Binder mutations against an ArnR1-like winged helix-turn-helix protein

The starting design is an 81-residue minibinder that lays its first and third helices against an ArnR1-like winged helix-turn-helix domain-containing protein from a marine sediment metagenome. All structures and outcomes here are computational predictions from a structural model, plausible but not measured.

Target sequence: MAITDFIREAPPISVDAEDAFVDIFRNKQSITKTDLTRAFIDSTGGGAPIRELDEVVHELIEAGLLRSRSAGSETLYTLTPQGVKLHSLLDS

Starting design: MSEAERRAREDMKDFYRMLRGLEREAERSKDLDRIIQKVRDLFEKFMAGASNPYQAEFYTRKFNRAENRLRRLKEARERAA

Predicted complex (target, then binder):
């Protein structure tokens, strides 16, 4: 049961997605896919399978907290304004 | 990789998995104070065995976030009651 279930201004996301979201974007608003993979492993201590990252990313995009775009051969993930607001609330 | 590094890595995985297990248990529990205490007990147990600053920071970060999530859940349930 994630904090977003209790904040009506934000779409619901899972506890796993919320936890990763807070860790991954602690010091940044944009991240490449390569760095995102590394940050997810660090966030989970290696305790979650990497395929869960795809589910987390999908969940965050569906919730309007994250967006992706191609930047050459890389994918870039950026917090939306809603994502920035929610992250500030969760990391305070 | 040294044996100490292997043990530390396995402990961090165990902590993460057990912590998530407790958060899932909280979804089914009517006594969130008991779950919060279990989370604190888990944190204290693993922190006592921490062998390096990265490991200690990992436990502290995960503990603080989990505890905050559980307290907010408790408050939300009290408002709905």
């Amino acid at each position: 049961m994630a904090i977003t279930d209790f904040i009506r201004e934000a779409p619901p996301i899972s506890v796993d997605a919320e936890d990763a979201f807070v860790d991954i974007f602690r010091n940044k608003q944009s991240i490449t896919k390569t760095d995102l993979t590394r940050a997810f492993i660090d966030s989970t201590g290696g305790g979650a399978p990497i395929r869960e990252l795809d589910e987390v990313v999908h969940e965050l995009i569906e919730a309007g907290l994250l967006r992706s775009r191609s930047a050459g051969s890389e994918t870039l993930y950026t917090l939306t304004p809603q994502g920035v607001k929610l992250h500030s609330l969760l990391d305070s | 990789m040294s044996e100490a590094e292997r043990r530390a890595r396995e402990d961090m995985k165990d902590f993460y998995r057990m912590l998530r297990g407790l958060e899932r248990e909280a979804e089914r529990s009517k006594d969130l104070d008991r779950i919060i205490q279990k989370v604190r007990d888990l944190f204290e147990k693993f922190m006592a065995g921490a062998s390096n600053p990265y490991q200690a920071e990992f436990y502290t970060r995960k503990f603080n976030r989990a505890e905050n999530r559980l307290r907010r859940l408790k408050e939300a349930r009290e408002r709905a009651a």

Binder R20 and R24 on helix 1, and R61, K62, R65 and R69 on helix 3, form salt bridges to an acidic helical face made of target D16, E18, D19 and D23. Binder K13, Y16, R17 and F58 cover target T44 and the glycine-rich loop from G45 to A48. Each design below mutates the best one so far, called the template, and is compared with it.

The first design combines Y16->L and R61->K. Binder Y16 lies against target T44, G47 and A48, while R61 pairs with target D23. The calculation disfavors the change. K61 keeps the salt bridge, but L16 reaches only T44, and binder R17 loses its hydrogen bond to the loop. Leucine may be too short to cover this surface, though the lysine could share the blame.

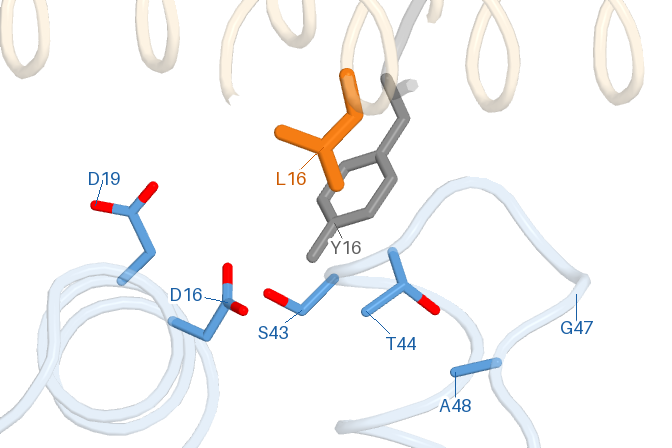
Y16->L near target T44, G47 and A48, with the old side chain gray, the new one orange and target residues blue. Dashes in these pictures mark polar contacts in a single prediction; the description keeps to bonds found in a majority of the models.

K13->R and R17->N alter two helix 1 residues at the target loop, where K13 touches G46 and G47, and R17 hydrogen-bonds to the G47 backbone. The pair is predicted to be harmful. R13 shifts to target G45 and G47, N17 makes no lasting contact, and binder Y16 slips off G47, suggesting poorer coverage of the loop.

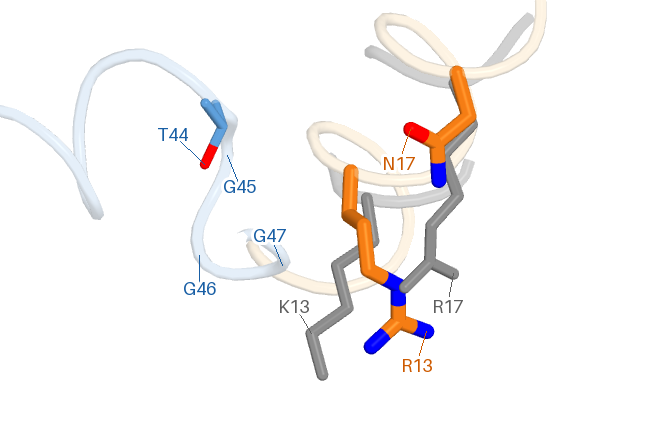
K13->R and R17->N beside target T44, G45, G46 and G47.

With R17->Y and R61->N, the arginines facing target G47 and D23 both become neutral. This design is strongly disfavored by the calculation. Y17 still hydrogen-bonds to the G47 backbone, but N61 only grazes target R26. Losing the charge pair with D23 is a plausible cost.

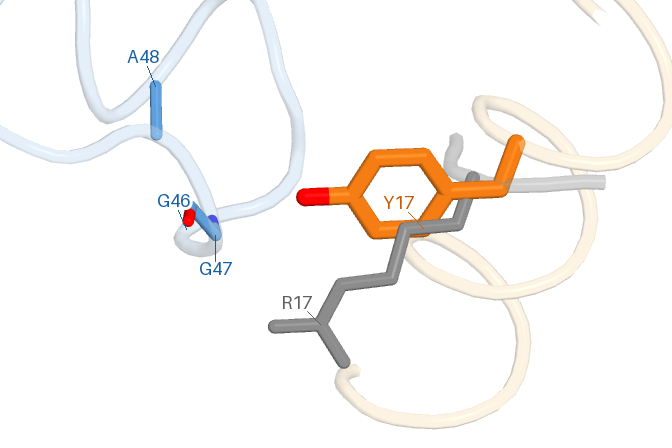
R17->Y beside target G46, G47 and A48.

Next, R17->L replaces the hydrogen-bond donor to target G47, and E27->R reverses a charge that brushes target M1. The calculation disfavors them. L17 rests on G47 and R27 finds no regular partner. Binder R24 and K62 lose their salt bridges to target D16 and D19, respectively, which may matter more than the local changes.

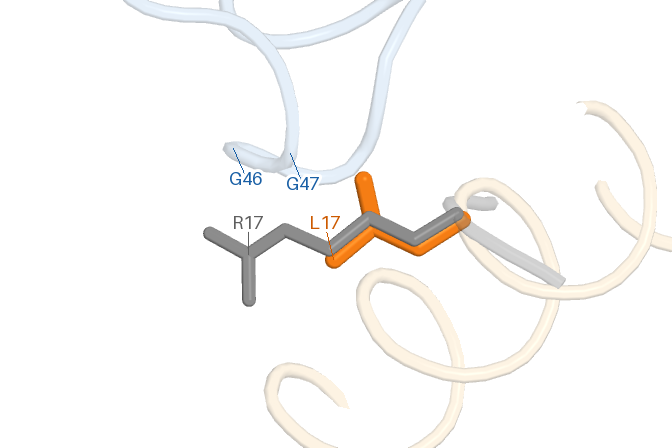
R17->L beside target G46 and G47.

R61->Y and L73->V both fall on helix 3, where R61 sits between target D23 and the like-charged R26, and L73 touches target M1. The predicted effect is harmful. Y61 lies against D23 and R26, and V73 against M1 and F6. Tyrosine removes the repulsion from R26 but also the salt bridge to D23, apparently a poor trade.

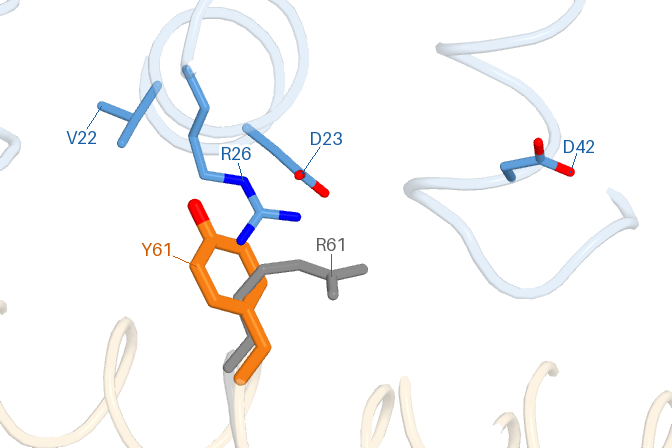
R61->Y among target V22, D23, R26 and D42.

R20->A and K62->Q remove two positive charges. Binder R20 pairs with target D16 and D19, while K62 bridges D19 and D23 and hydrogen-bonds to the side chain and backbone of target S43. The calculation strongly disfavors this design and cannot place it reliably. Stripping charge from both helices around D19 probably removes a central anchor.

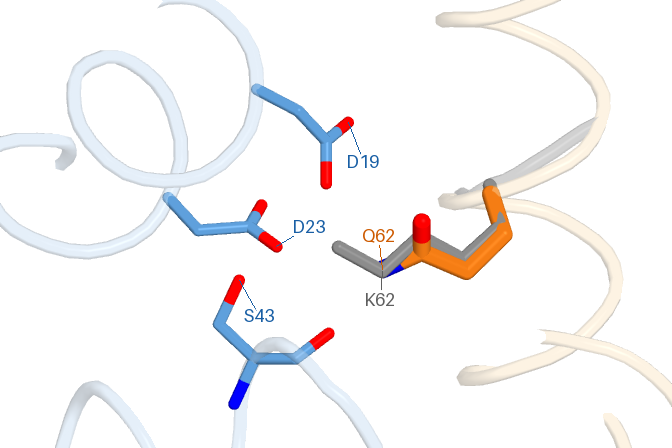
K62->Q laid onto the template's pose, with target D19, D23 and S43.

Another design joins F58->N, at the ring covering target T44 and G45, with K62->G, at the lysine linking target D19, D23 and S43. It is predicted to be very harmful, and no trustworthy binding arrangement emerges. Glycine offers none of the lysine's side-chain interactions and tends to destabilize helices, while asparagine gives up nonpolar surface.

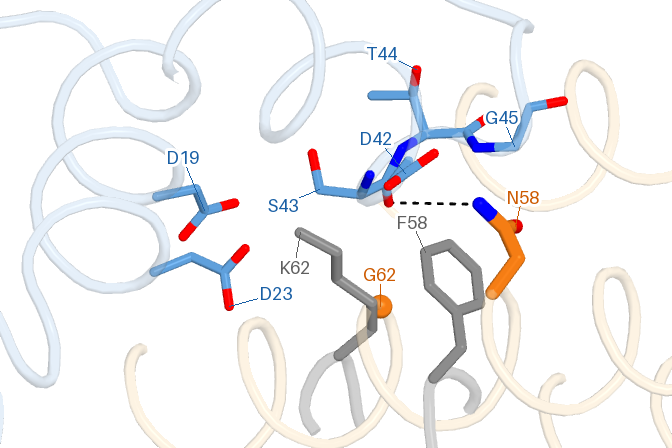
F58->N and K62->G with target D19, D23, S43, T44 and G45.

R24->N removes the partner of target D16, and K62->R lengthens the residue between target D19, D23 and S43. The design is disfavored by the calculation. N24 loses touch with the target. R62 holds D23 and the S43 backbone but drops the bonds to D19 and the S43 side chain, so lysine's compact tip may fit this site better.

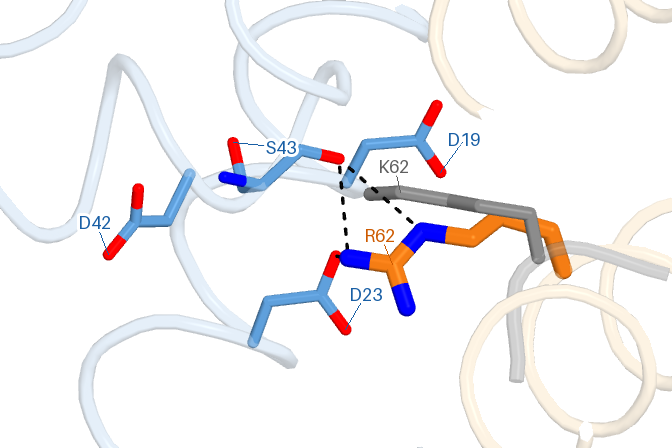
K62->R among target D19, D23, D42 and S43.

R17->I and R65->A come next. Binder R17 bonds to the target G47 backbone, while R65 touches target V22 and pairs with D19 and D23, close to the positive R26. The calculation favors this design, and it becomes the template. I17 rests on G47, A65 only skims D19, and binder R69 now lies against D19. Removing R65 may ease crowding among positive charges, but the two mutations' contributions cannot be separated.

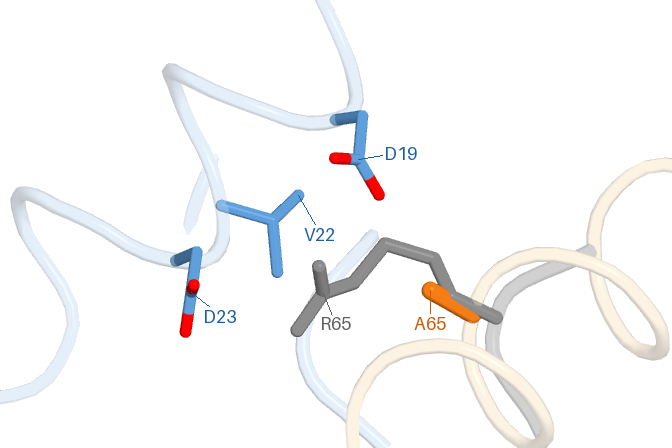
R65->A near target D19, V22 and D23.

M12->L and R79->A are peripheral, as binder M12 only brushes target G45 and R79 has no consistent partner. They are predicted to be harmless but bring no gain, so the template stays. L12 still brushes G45 and A79 grazes target R8, consistent with little depending on either position.

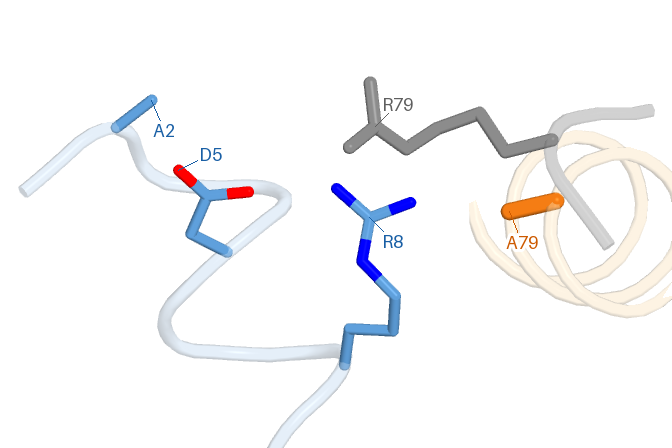
R79->A near target A2, D5 and R8.

N68->K and E75->A change two helix 3 residues that make no sustained target contact. The pair is predicted to be helpful and joins the template. K68 hydrogen-bonds to the backbone of target D91 and S92 at the end of the chain, although binder R69 loses its salt bridge to target E18. The new bonds are a likely source of the gain. A75 remains out of contact, but could help by stabilizing the helix or removing a negative charge.

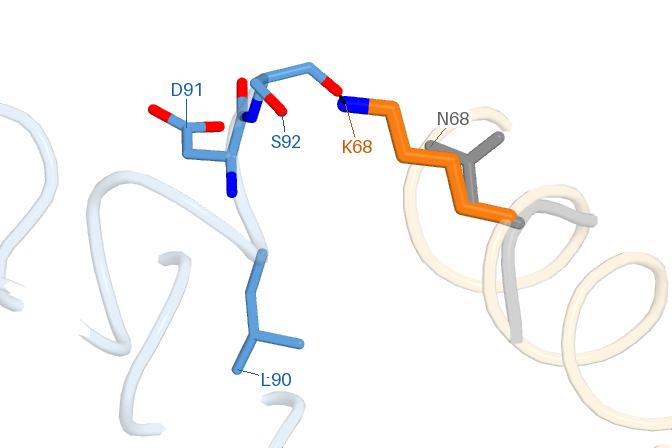
N68->K near target L90, D91 and S92.

Y16->F deletes the hydroxyl from the ring on target T44 and G47. It comes with R69->L, at an arginine that now lies along target V15 and E18 and pairs with D19. The calculation strongly disfavors the result. F16 makes only glancing contacts, binder I17 leaves G47, and L69 touches target I3 instead of the acidic face. Both the loop contact and the charge pairing suffer, and either could explain the drop.

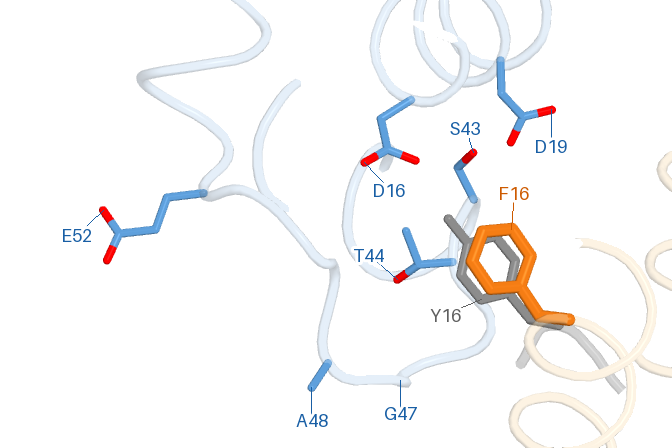
Y16->F near target D19, S43, T44, G47 and A48.

Y16->E and R61->E put acids in place of the ring on target T44 and G47 and the partner of target D23. The change is predicted to be very harmful, with no dependable placement of the binder. Repulsion from the target's aspartates, along with the missing ring, is the likely reason.

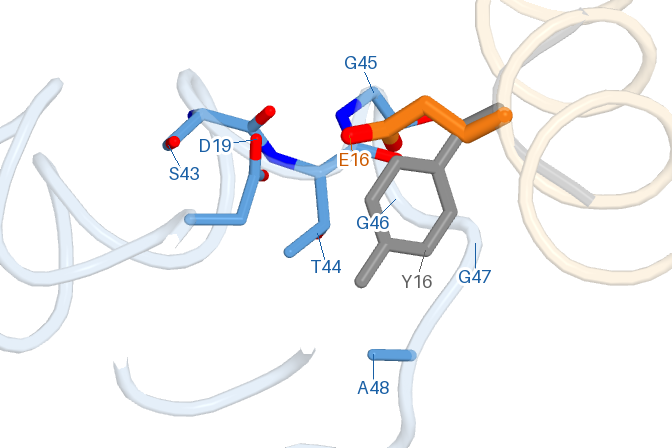
Y16->E laid onto the template's pose, with target D19, T44 and the G45 to A48 loop.

E23->D and R69->K both preserve charge. Binder E23 grazes target V15, and R69 spans target V15, E18 and D19. The design is strongly disfavored by the calculation. Binder D23 remains marginal, while K69 pairs with E18 and turns toward target M1 and I3. Binder R20 also leaves D19 for target E52, and I17 leaves G47. The interface seems to shift, suggesting that position 69 needs arginine's shape as well as its charge, though the other mutation may contribute.

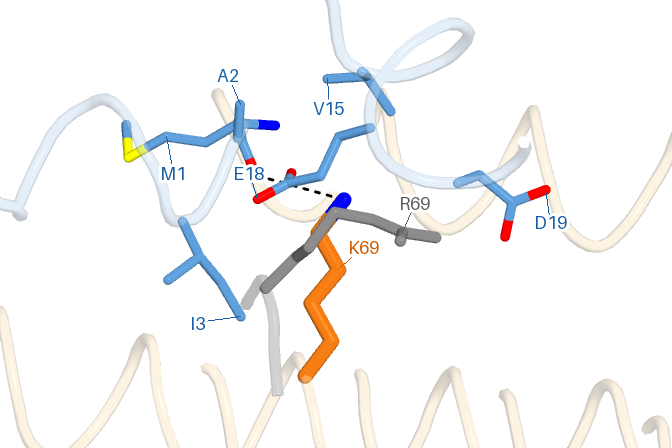
R69->K among target M1, I3, V15, E18 and D19.

Y16->S shrinks the residue on target T44 and G47, and K62->D reverses the charge held by target D19, D23 and S43. These are predicted to be very harmful, and the model settles on no credible complex. Serine is probably too small to cover the loop, and aspartate would repel the acids that lysine attracts.

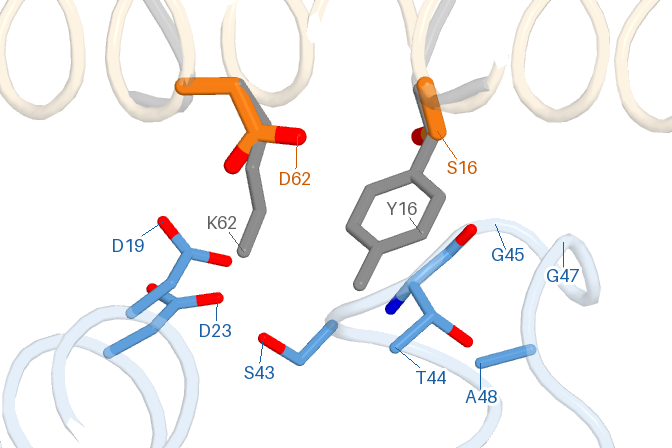
Y16->S and K62->D laid onto the template's pose, with target D19, D23, S43, T44 and G47.

F58->L replaces the ring on target T44 and G45, and A76->L enlarges a residue with no steady contact in the template. The pair is predicted to be harmless, with no clear advantage, and is not kept. L58 only skims target D42, S43 and G45, while L76 reaches target I7 and A10. A loss at one site may offset a gain at the other, or both may matter little.

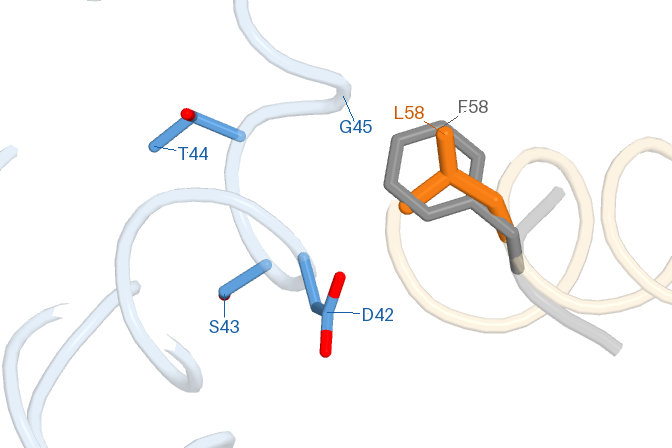
F58->L near target D42, S43, T44 and G45.

The best design overall carries R17->I, R65->A, N68->K and E75->A. The calculation strongly favors it over the start and models its interface with confidence.

Final design: MSEAERRAREDMKDFYIMLRGLEREAERSKDLDRIIQKVRDLFEKFMAGASNPYQAEFYTRKFNAAEKRLRRLKAARERAA

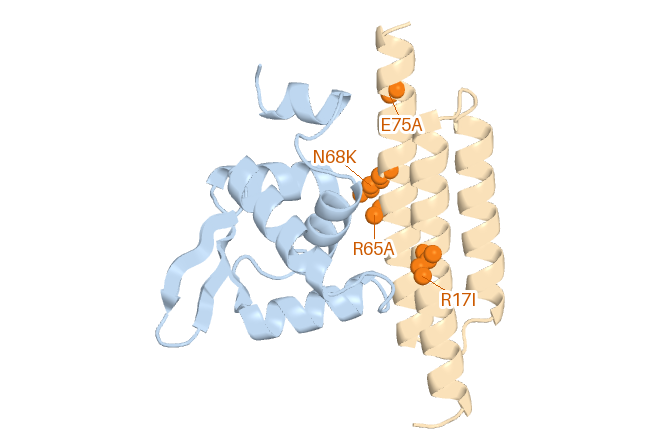
The final complex, with the target pale blue, the binder pale orange and side chains that differ from the start as orange spheres.

Because the mutations come in pairs, preferences at single positions are inferences. The predictions favor well-placed positive side chains on the target's acidic face: binder K62 between target D19, D23 and S43, R61 at D23, and R20 and R69 at D19, with R72 reaching E18. At target T44 and the glycine-rich loop they favor broad coverage by binder Y16, supported by K13, I17 and F58, although leucine at 58 is tolerated alongside L76. Binder K68 extends the interface to the backbone of target D91 and S92.

The predictions argue against acidic or neutral replacements at binder 61 and 62, against replacing Y16, and against treating lysine and arginine as interchangeable at 61, 62 or 69. Not every salt bridge is needed, since the favored designs have alanine at 65, where arginine sat close to target R26.